# Designing a minibinder against a Rountreeviridae single-stranded DNA-binding protein

The surface our binder covers is made mostly of β-strands, with a few loops around them. It offers nonpolar side chains to pack against, backbone groups to pair with, and polar residues that include several lysines. It belongs to a single-stranded DNA-binding protein from Rountreeviridae, and the sequence here may represent just one domain.

Target: MALQFNTIGFINFNKDYNKVLKSGAITVSFTSSTKNKDGEYETQYFNGLIPAKLAQHVKPFLNKELVKISGIASQAQKGYINFTILEVQQYKKETKSDVTDNDLPF

Starting binder, 92 residues: SPSMAKLISQKGNYYLFAVAYENGRGLLVMKEDDDGTAYQLATVNIDSVKPSEVKEVVDGQREQVEELGYEMTDEEIDEATELIQERLEEIS

Modelled complex:
């Protein structure tokens, strides 16, 4: 099973949880937010993989801004889902961020 | 990984996933159309919603789904609602 997914959210790299693999691929956490019964947004979290060839393109967006995220959701062992990110696009005009790339290990 | 999503069930071209919220467990419904594109139709925090509230939540997400390029039909809202409600009854 392989499903295309699209969402709007943040992509986060936290060195306590995320890694750069030997291939150069990057594990990340990405978010999606949806309205609850009270009209307030609640956030879901997903584990994602950024292929090595996309890592430098995605780097400026990490830990910073809301982005459009698309890729493939595929079934792994025991019904778990791997999310492979294949495209990241600016969602809104970028506002300046105090978060820097200096903490990234790539 | 603490944020792993898991496929629970499939009904035709509708897929039901377990997902994680920051403060709870979630259910996600995706629908695959004829060209193989899948659309996220609805996501619900099952630790804070009752079965009777699911349709209102799913319908309230129509605008977000439209922003992602997909206009949900009333039938899709009803099907997504039913899938979520059935799962909530199973785990209650």
């Amino acid at each position: 099973m392989a499903l295309q997914f699209n969402t709007i959210g943040f992509i986060n790299f936290n060195k306590d949880y995320n890694k750069v693999l030997k291939s150069g691929a990057i594990t990340v956490s990405f978010t999606s937010s949806t309205k609850n019964k009270d009209g307030e947004y609640e956030t879901q979290y997903f584990n994602g993989l950024i292929p090595a060839k996309l890592a430098q393109h995605v780097k400026p967006f990490l830990n910073k801004e809301l982005v459009k995220i698309s890729g493939i959701a595929s079934q792994a062992q025991k019904g778990y889902i791997n999310f492979t990110i294949l495209e990241v696009q600016q969602y809104k005009k970028e506002t300046k961020s105090d978060v820097t790339d200096n903490d990234l290990p790539f | 990984s603490p944020s792993m999503a898991k496929l629970i069930s499939q009904k035709g071209n509708y897929y039901l996933f377990a997902v994680a919220y920051e403060n709870g467990r979630g259910l996600l419904v995706m629908k695959e159309d004829d060209d193989g594109t899948a659309y996220q139709l609805a996501t619900v925090n099952i630790d804070s919603v009752k079965p009777s509230e699911v349709k209102e939540v799913v319908d309230g997400q129509r605008e977000q789904v439209e922003e992602l390029g997909y206009e949900m039909t009333d039938e899709e809202i009803d099907e997504a609602t039913e899938l979520i409600q059935e799962r909530l009854e199973e785990i209650s």

At the outset, binder Ala5, Leu7, Ala20 and Glu22 form backbone hydrogen bonds with target Ile81, Gly79, Tyr45 and Thr43, respectively. A binder helix runs past target residues 33–37.

Each design changes the binder and is compared with the working design, the best so far. All structures and outcomes are model predictions, untested by experiment.

## Ala5→Ser/Glu32→Leu

Consider Ala5→Ser/Glu32→Leu, which is predicted to worsen binding. Binder Ala5, in a loop, packs against target Ile81 and Phe83, while Glu32, in the third strand, rests on target Leu3. The variant has no reliable placement on the target. A serine hydroxyl may suit its nonpolar neighbors poorly, but either change could be responsible. We keep the starting binder.

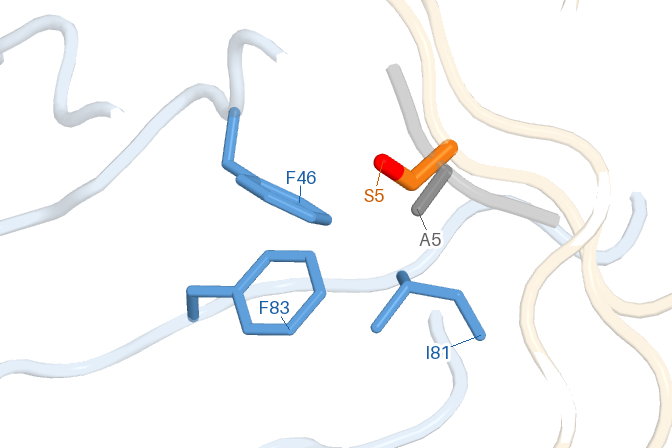
Ala5→Ser, with the old side chain in gray, the new one in orange, and target Phe46, Ile81 and Phe83 in blue. Only one of the repeated predictions is pictured each time, with dashes for its possible hydrogen bonds; the text follows the consensus of the predictions, so the two can differ.

## Tyr21→Gln

Tyr21→Gln: a much better binder, by prediction. In its binder loop, the tyrosine hydrogen-bonds to target Thr34 and Gln44 and packs along target residues 42–44. Glutamine keeps only the packing on Gln44, so the contacts alone do not explain the gain. Perhaps a slimmer, flexible side chain fits this polar patch more easily. The working design now carries Gln21.

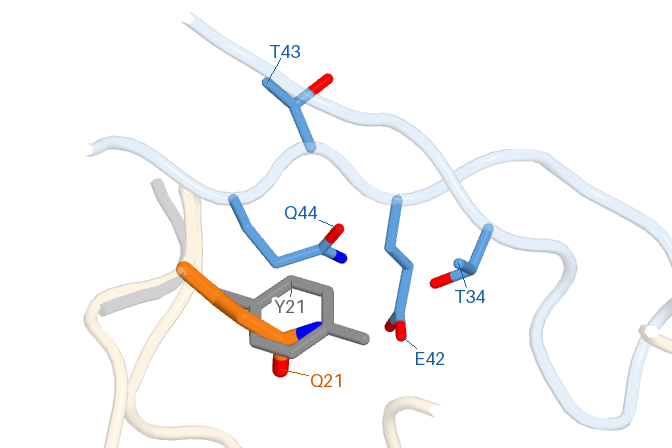
Tyr21→Gln beside target Thr34, Glu42, Thr43 and Gln44.

## Ala5→Pro

Ala5→Pro may render the binder far less potent at binding the target than the working design. Alanine pairs its backbone with target Ile81, whereas the proline variant cannot be positioned with confidence. Proline lacks an amide hydrogen and restricts backbone shape, and either property could disrupt that pairing. Ala5 stays.

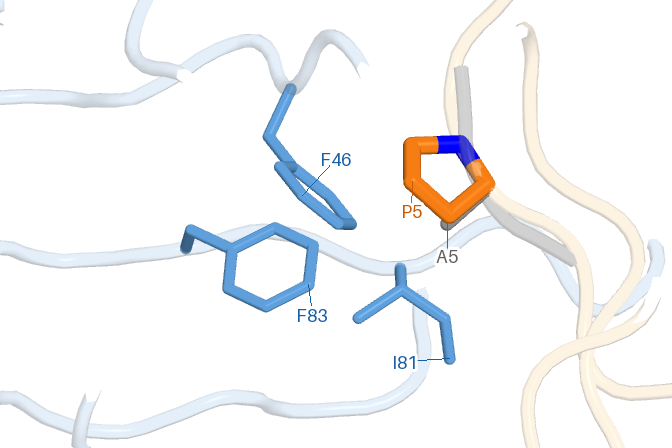
Ala5→Pro near target Phe46, Ile81 and Phe83.

## Glu32→Gln/Leu68→Ala

Consider Glu32→Gln/Leu68→Ala, which is expected to weaken binding. Gln32 still packs on target Leu3 and adds a hydrogen bond to the backbone of target Ala2. In the binder helix, Leu68 covers target Asn6, Thr7 and Ile8, but alanine only grazes Ile8. The salt bridge from binder Glu63 to target Lys35 also disappears. Lost packing is a plausible cause, though the changes are not separated. Neither is kept.

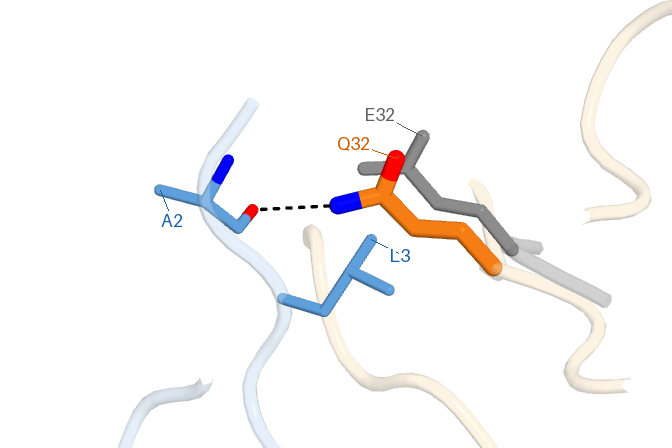
Glu32→Gln with target Ala2 and Leu3.

## Lys6→Gln/Gln61→Ser

Lys6→Gln/Gln61→Ser: a far worse binder in the model. Lys6, in the binder's first strand, lies against target Gly79 and Tyr80. Gln61, in the helix, packs on target Thr34 and hydrogen-bonds to the backbone of target Lys35. No dependable complex emerges after the changes. Serine may be too short to make glutamine's contacts, but we cannot apportion the loss, and we discard both.

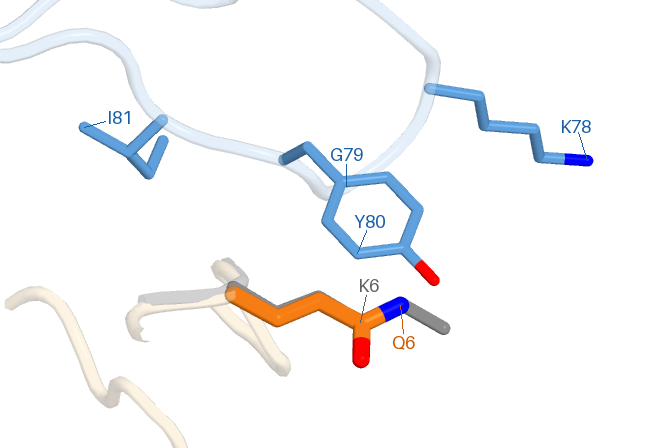
Lys6→Gln alongside target Lys78, Gly79, Tyr80 and Ile81.

## Lys6→Arg/Leu7→Val

Lys6→Arg/Leu7→Val is predicted to make the binder much less potent. These first-strand neighbors both meet target Gly79, Lys6 by packing and Leu7 through its backbone. Arginine keeps the positive charge and valine generally suits strands, yet the variant's placement is uncertain. Chemical similarity is no guarantee of fit. The working design stands.

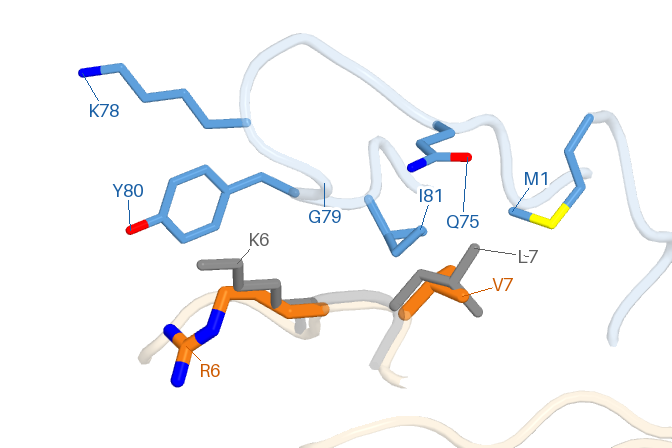
Lys6→Arg/Leu7→Val with target Met1, Gln75 and residues 78–81.

## Ser1→Thr

Consider Ser1→Thr, which tends to worsen modelled binding. At the binder's N-terminus, serine only brushes target Asn47, and threonine instead brushes target Tyr17. Elsewhere, binder Ala5 gains packing on target Phe46, and binder Glu22 and Gln64 gain hydrogen bonds to target Thr43 and Lys35. These contacts do not account for the decline. Ser1 is retained.

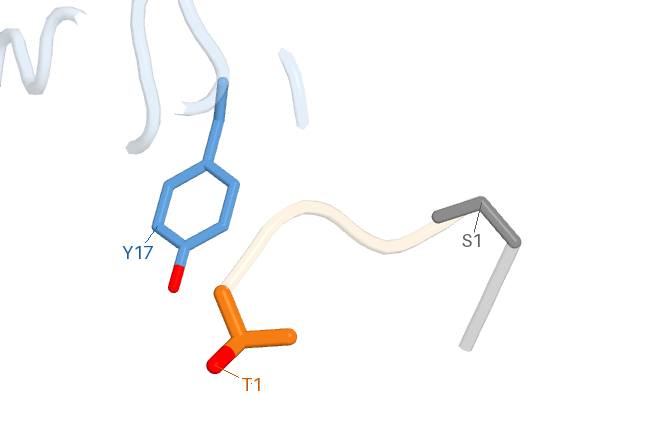
Ser1→Thr near target Tyr17, with the old binder overlaid on the new pose.

## Gln40→Met/Ser48→Pro

Gln40→Met/Ser48→Pro: a much poorer predicted binder. In the fourth strand, methionine turns glutamine's glancing contacts into packing on target Thr7 and Phe83. Loop residue Ser48 has a backbone hydrogen bond to target Lys37, which proline trades for a faint touch on target Glu42.

Although binder residues 2, 3 and 21 gain contacts, Ala20 and Glu22 lose their backbone pairing with target Tyr45 and Thr43. That loss may outweigh the new packing. We keep neither change.

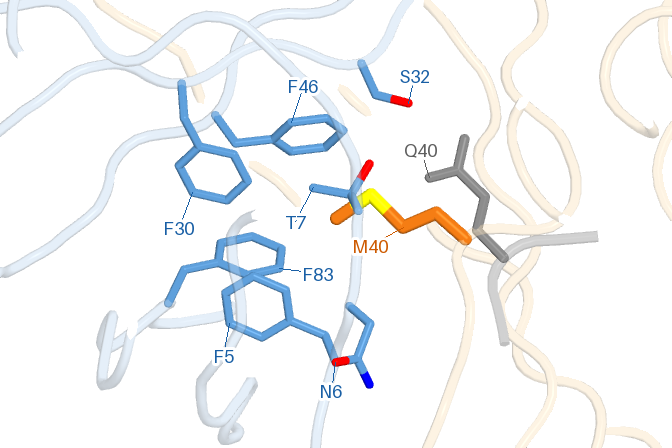
Gln40→Met among target residues including Thr7, Ser32, Phe46 and Phe83.

## Lys6→Trp/Gln64→Lys

Lys6→Trp/Gln64→Lys may leave the binder far less potent than the working design. Tryptophan replaces the lysine lying on target Gly79 and Tyr80, and the helix's Gln64 lightly touches target Ser33, Thr34, Lys35 and Tyr41. The model finds no convincing arrangement for the variant. Bulk at position 6 or a positive charge near target Lys35 could be responsible. Both are dropped.

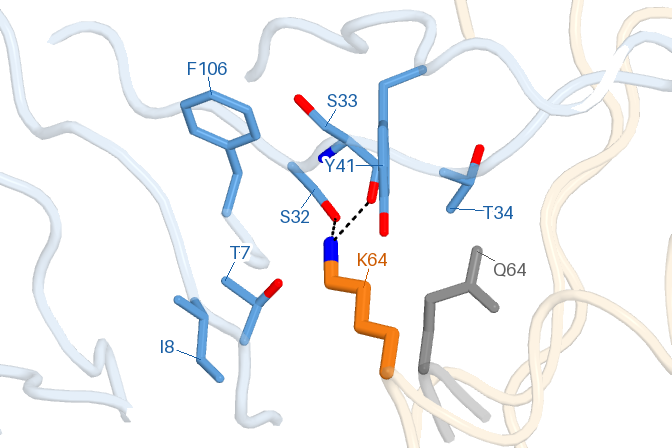
Gln64→Lys near target residues including Ser33, Thr34 and Tyr41.

## Tyr15→Phe/Glu32→Leu

Consider Tyr15→Phe/Glu32→Leu, which is predicted to worsen binding greatly. Tyr15, in the binder's second strand, packs on target Met1 and Leu3, and Glu32 shares Leu3. Both changes remove polar groups, and the complex is no longer confidently modelled. A nonpolar partner evidently does not ensure that a greasier side chain helps. Neither change is adopted.

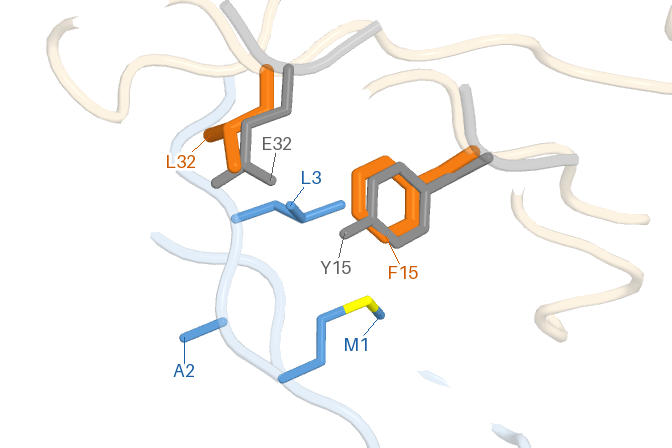
Tyr15→Phe/Glu32→Leu with target Met1, Ala2 and Leu3.

## Leu28→Asn/Ala38→Tyr

Leu28→Asn/Ala38→Tyr: a far weaker binder, as computed. Leu28, in the third strand, packs on target Phe46. Ala38, in the fourth, touches target Leu3 and pairs its backbone with target Gln4. The variant settles into no trustworthy pose. Asparagine may be too polar for the phenylalanine, or tyrosine too large where the backbones meet. We set both aside.

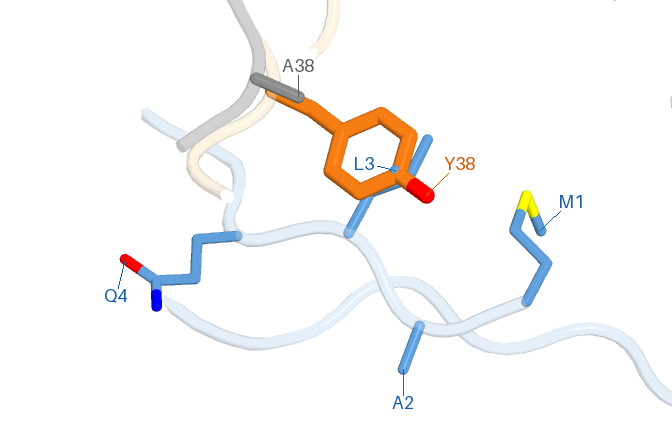
Ala38→Tyr beside target residues 1–4, with the variant overlaid on the earlier design's pose.

## Ala5→Tyr/Leu68→Phe

Ala5→Tyr/Leu68→Phe is expected to render the binder much less potent. Aromatic rings replace the methyl group against target Ile81 and Phe83 and the leucine over target residues 6–8. How this variant would dock is unclear. Crowding is possible at either site, and a snug fit at position 5 would agree with the serine and proline results. The working design is unchanged.

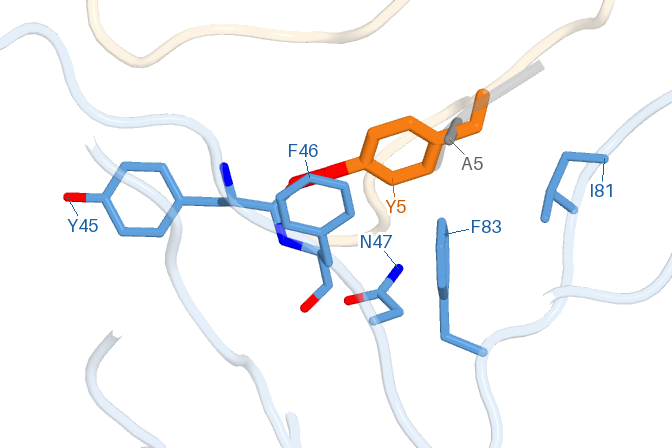
Ala5→Tyr among target Tyr45, Phe46, Asn47, Ile81 and Phe83.

## Leu7→Phe/Glu22→Lys

Consider Leu7→Phe/Glu22→Lys, which is predicted to improve binding. Phe7 preserves the backbone bond to target Gly79 and adds packing on target Met1 and Gln75. Lys22, in a loop, keeps glutamate's backbone bond to target Thr43 and its packing on target Tyr45. Binder Gln21 also gains packing on target Glu42 and a hydrogen bond to target Gln44.

The ring may fill spare room, and lysine may suit the acidic neighborhood, but neither is examined alone. Both enter the working design.

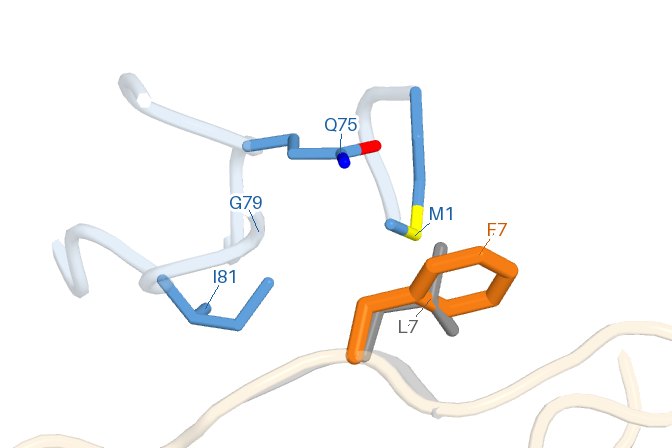
Leu7→Phe with target Met1, Gln75, Gly79 and Ile81.

## Asn23→Asp/Thr37→Tyr

Asn23→Asp/Thr37→Tyr: a much worse binder, the model suggests. Loop residue Asn23 just reaches target Glu42, and Thr37, in the fourth strand, skims target Gln4 and Asn6. The variant yields no credible docking. Aspartate could repel Glu42, or tyrosine could crowd the neighboring target strand. We carry neither forward.

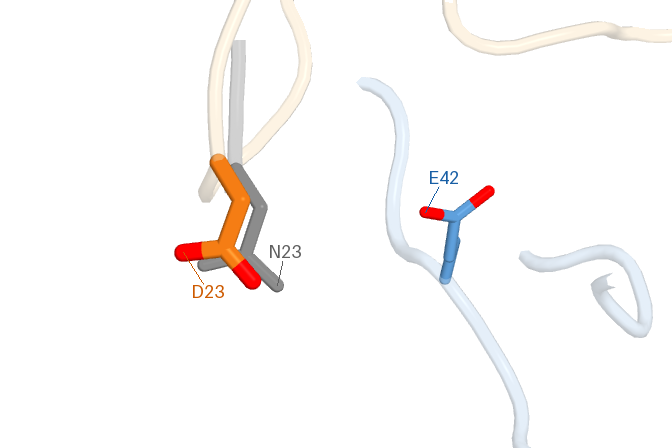
Asn23→Asp next to target Glu42.

## Met4→Pro/Arg25→Glu

Met4→Pro/Arg25→Glu may render the binder far more potent than the working design. Proline, in the N-terminal loop, packs on target Tyr80 as methionine does. Position 25, in the third strand, has no persistent target contact with either side chain. The additions lie elsewhere: binder Pro2 packs on target Tyr45 and Pro105, and the backbone of binder Lys22 hydrogen-bonds to target Glu42.

Proline may stiffen the loop in a useful shape, though the charge reversal could also contribute. Both join the working design.

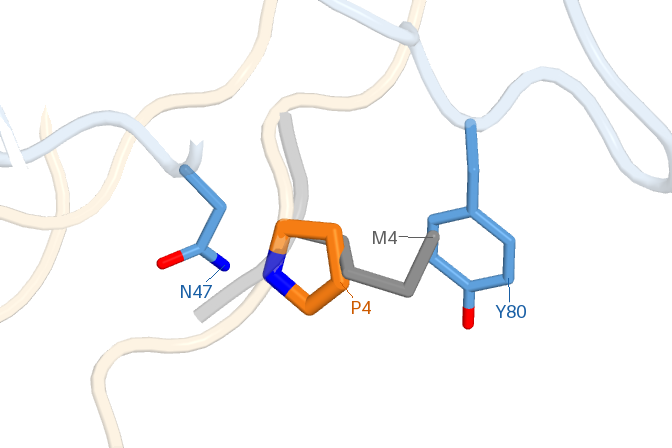
Met4→Pro near target Asn47 and Tyr80.

## Tyr15→Leu

Consider Tyr15→Leu, which is predicted to weaken binding sharply. Leucine still packs on target Met1 and Leu3, and binder Thr37 gains a hydrogen bond to target Gln4. However, binder Pro2 loses target Pro105, and binder Lys22 loses its contacts with target Glu42 and Asp103. Tyrosine may help set the position of the whole binder, so that replacing it is felt at a distance. Tyr15 remains.

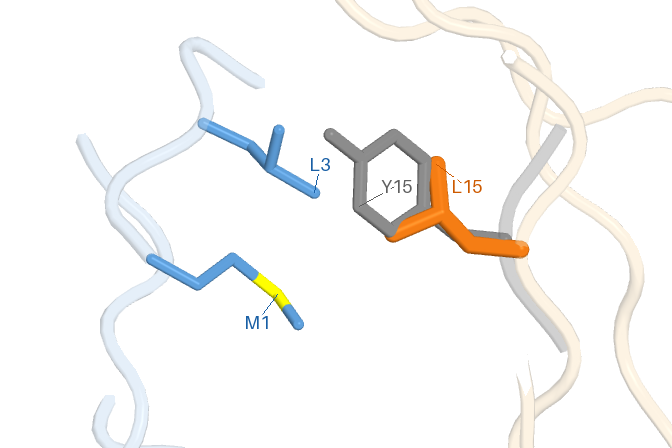
Tyr15→Leu against target Met1 and Leu3.

## What this target wants

The best design carries Met4→Pro/Leu7→Phe/Tyr21→Gln/Glu22→Lys/Arg25→Glu. It is predicted to bind far better than the start, with a confidently modelled interface.

Final binder: SPSPAKFISQKGNYYLFAVAQKNGEGLLVMKEDDDGTAYQLATVNIDSVKPSEVKEVVDGQREQVEELGYEMTDEEIDEATELIQERLEEIS

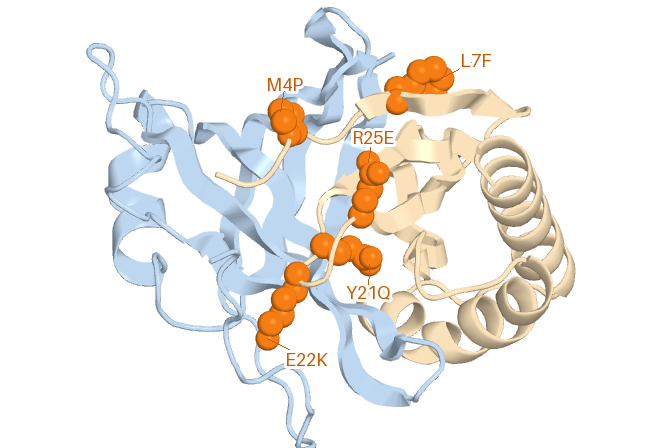
The final complex, with the target pale blue, the binder pale orange, and side chains that differ from the start as orange spheres.

The predictions favor preserving the backbone pairing of binder residues 5, 7, 20, 22 and 38 with target Ile81, Gly79, Tyr45, Thr43 and Gln4. Around these bonds, they favor small alanines at binder positions 5 and 38, Lys6 against target Tyr80, and tyrosine at 15 over target Met1 and Leu3. Binder Phe17, Val19, Leu28 and Met30 supply nonpolar packing on target Leu3, Phe46 and Phe5, and binder Leu68 covers target residues 6–8.

On the polar side, the model prefers glutamine to tyrosine at binder position 21. Binder Lys22 ends up in a salt bridge with target Asp103, while helix residues Glu53, Glu63 and Glu67 pair with target Lys37, Lys35 and Lys93. Phe7 with Lys22, and Pro4 with Glu25, are supported only as pairs.

The clearest changes to avoid, by these predictions, are proline at binder position 5, leucine at 15 and, less severely, threonine at 1. Paired changes also counsel caution about replacing Lys6, Glu32 or Leu68, placing large rings at 5, 37 or 38, and gaining side-chain packing at the expense of backbone pairing.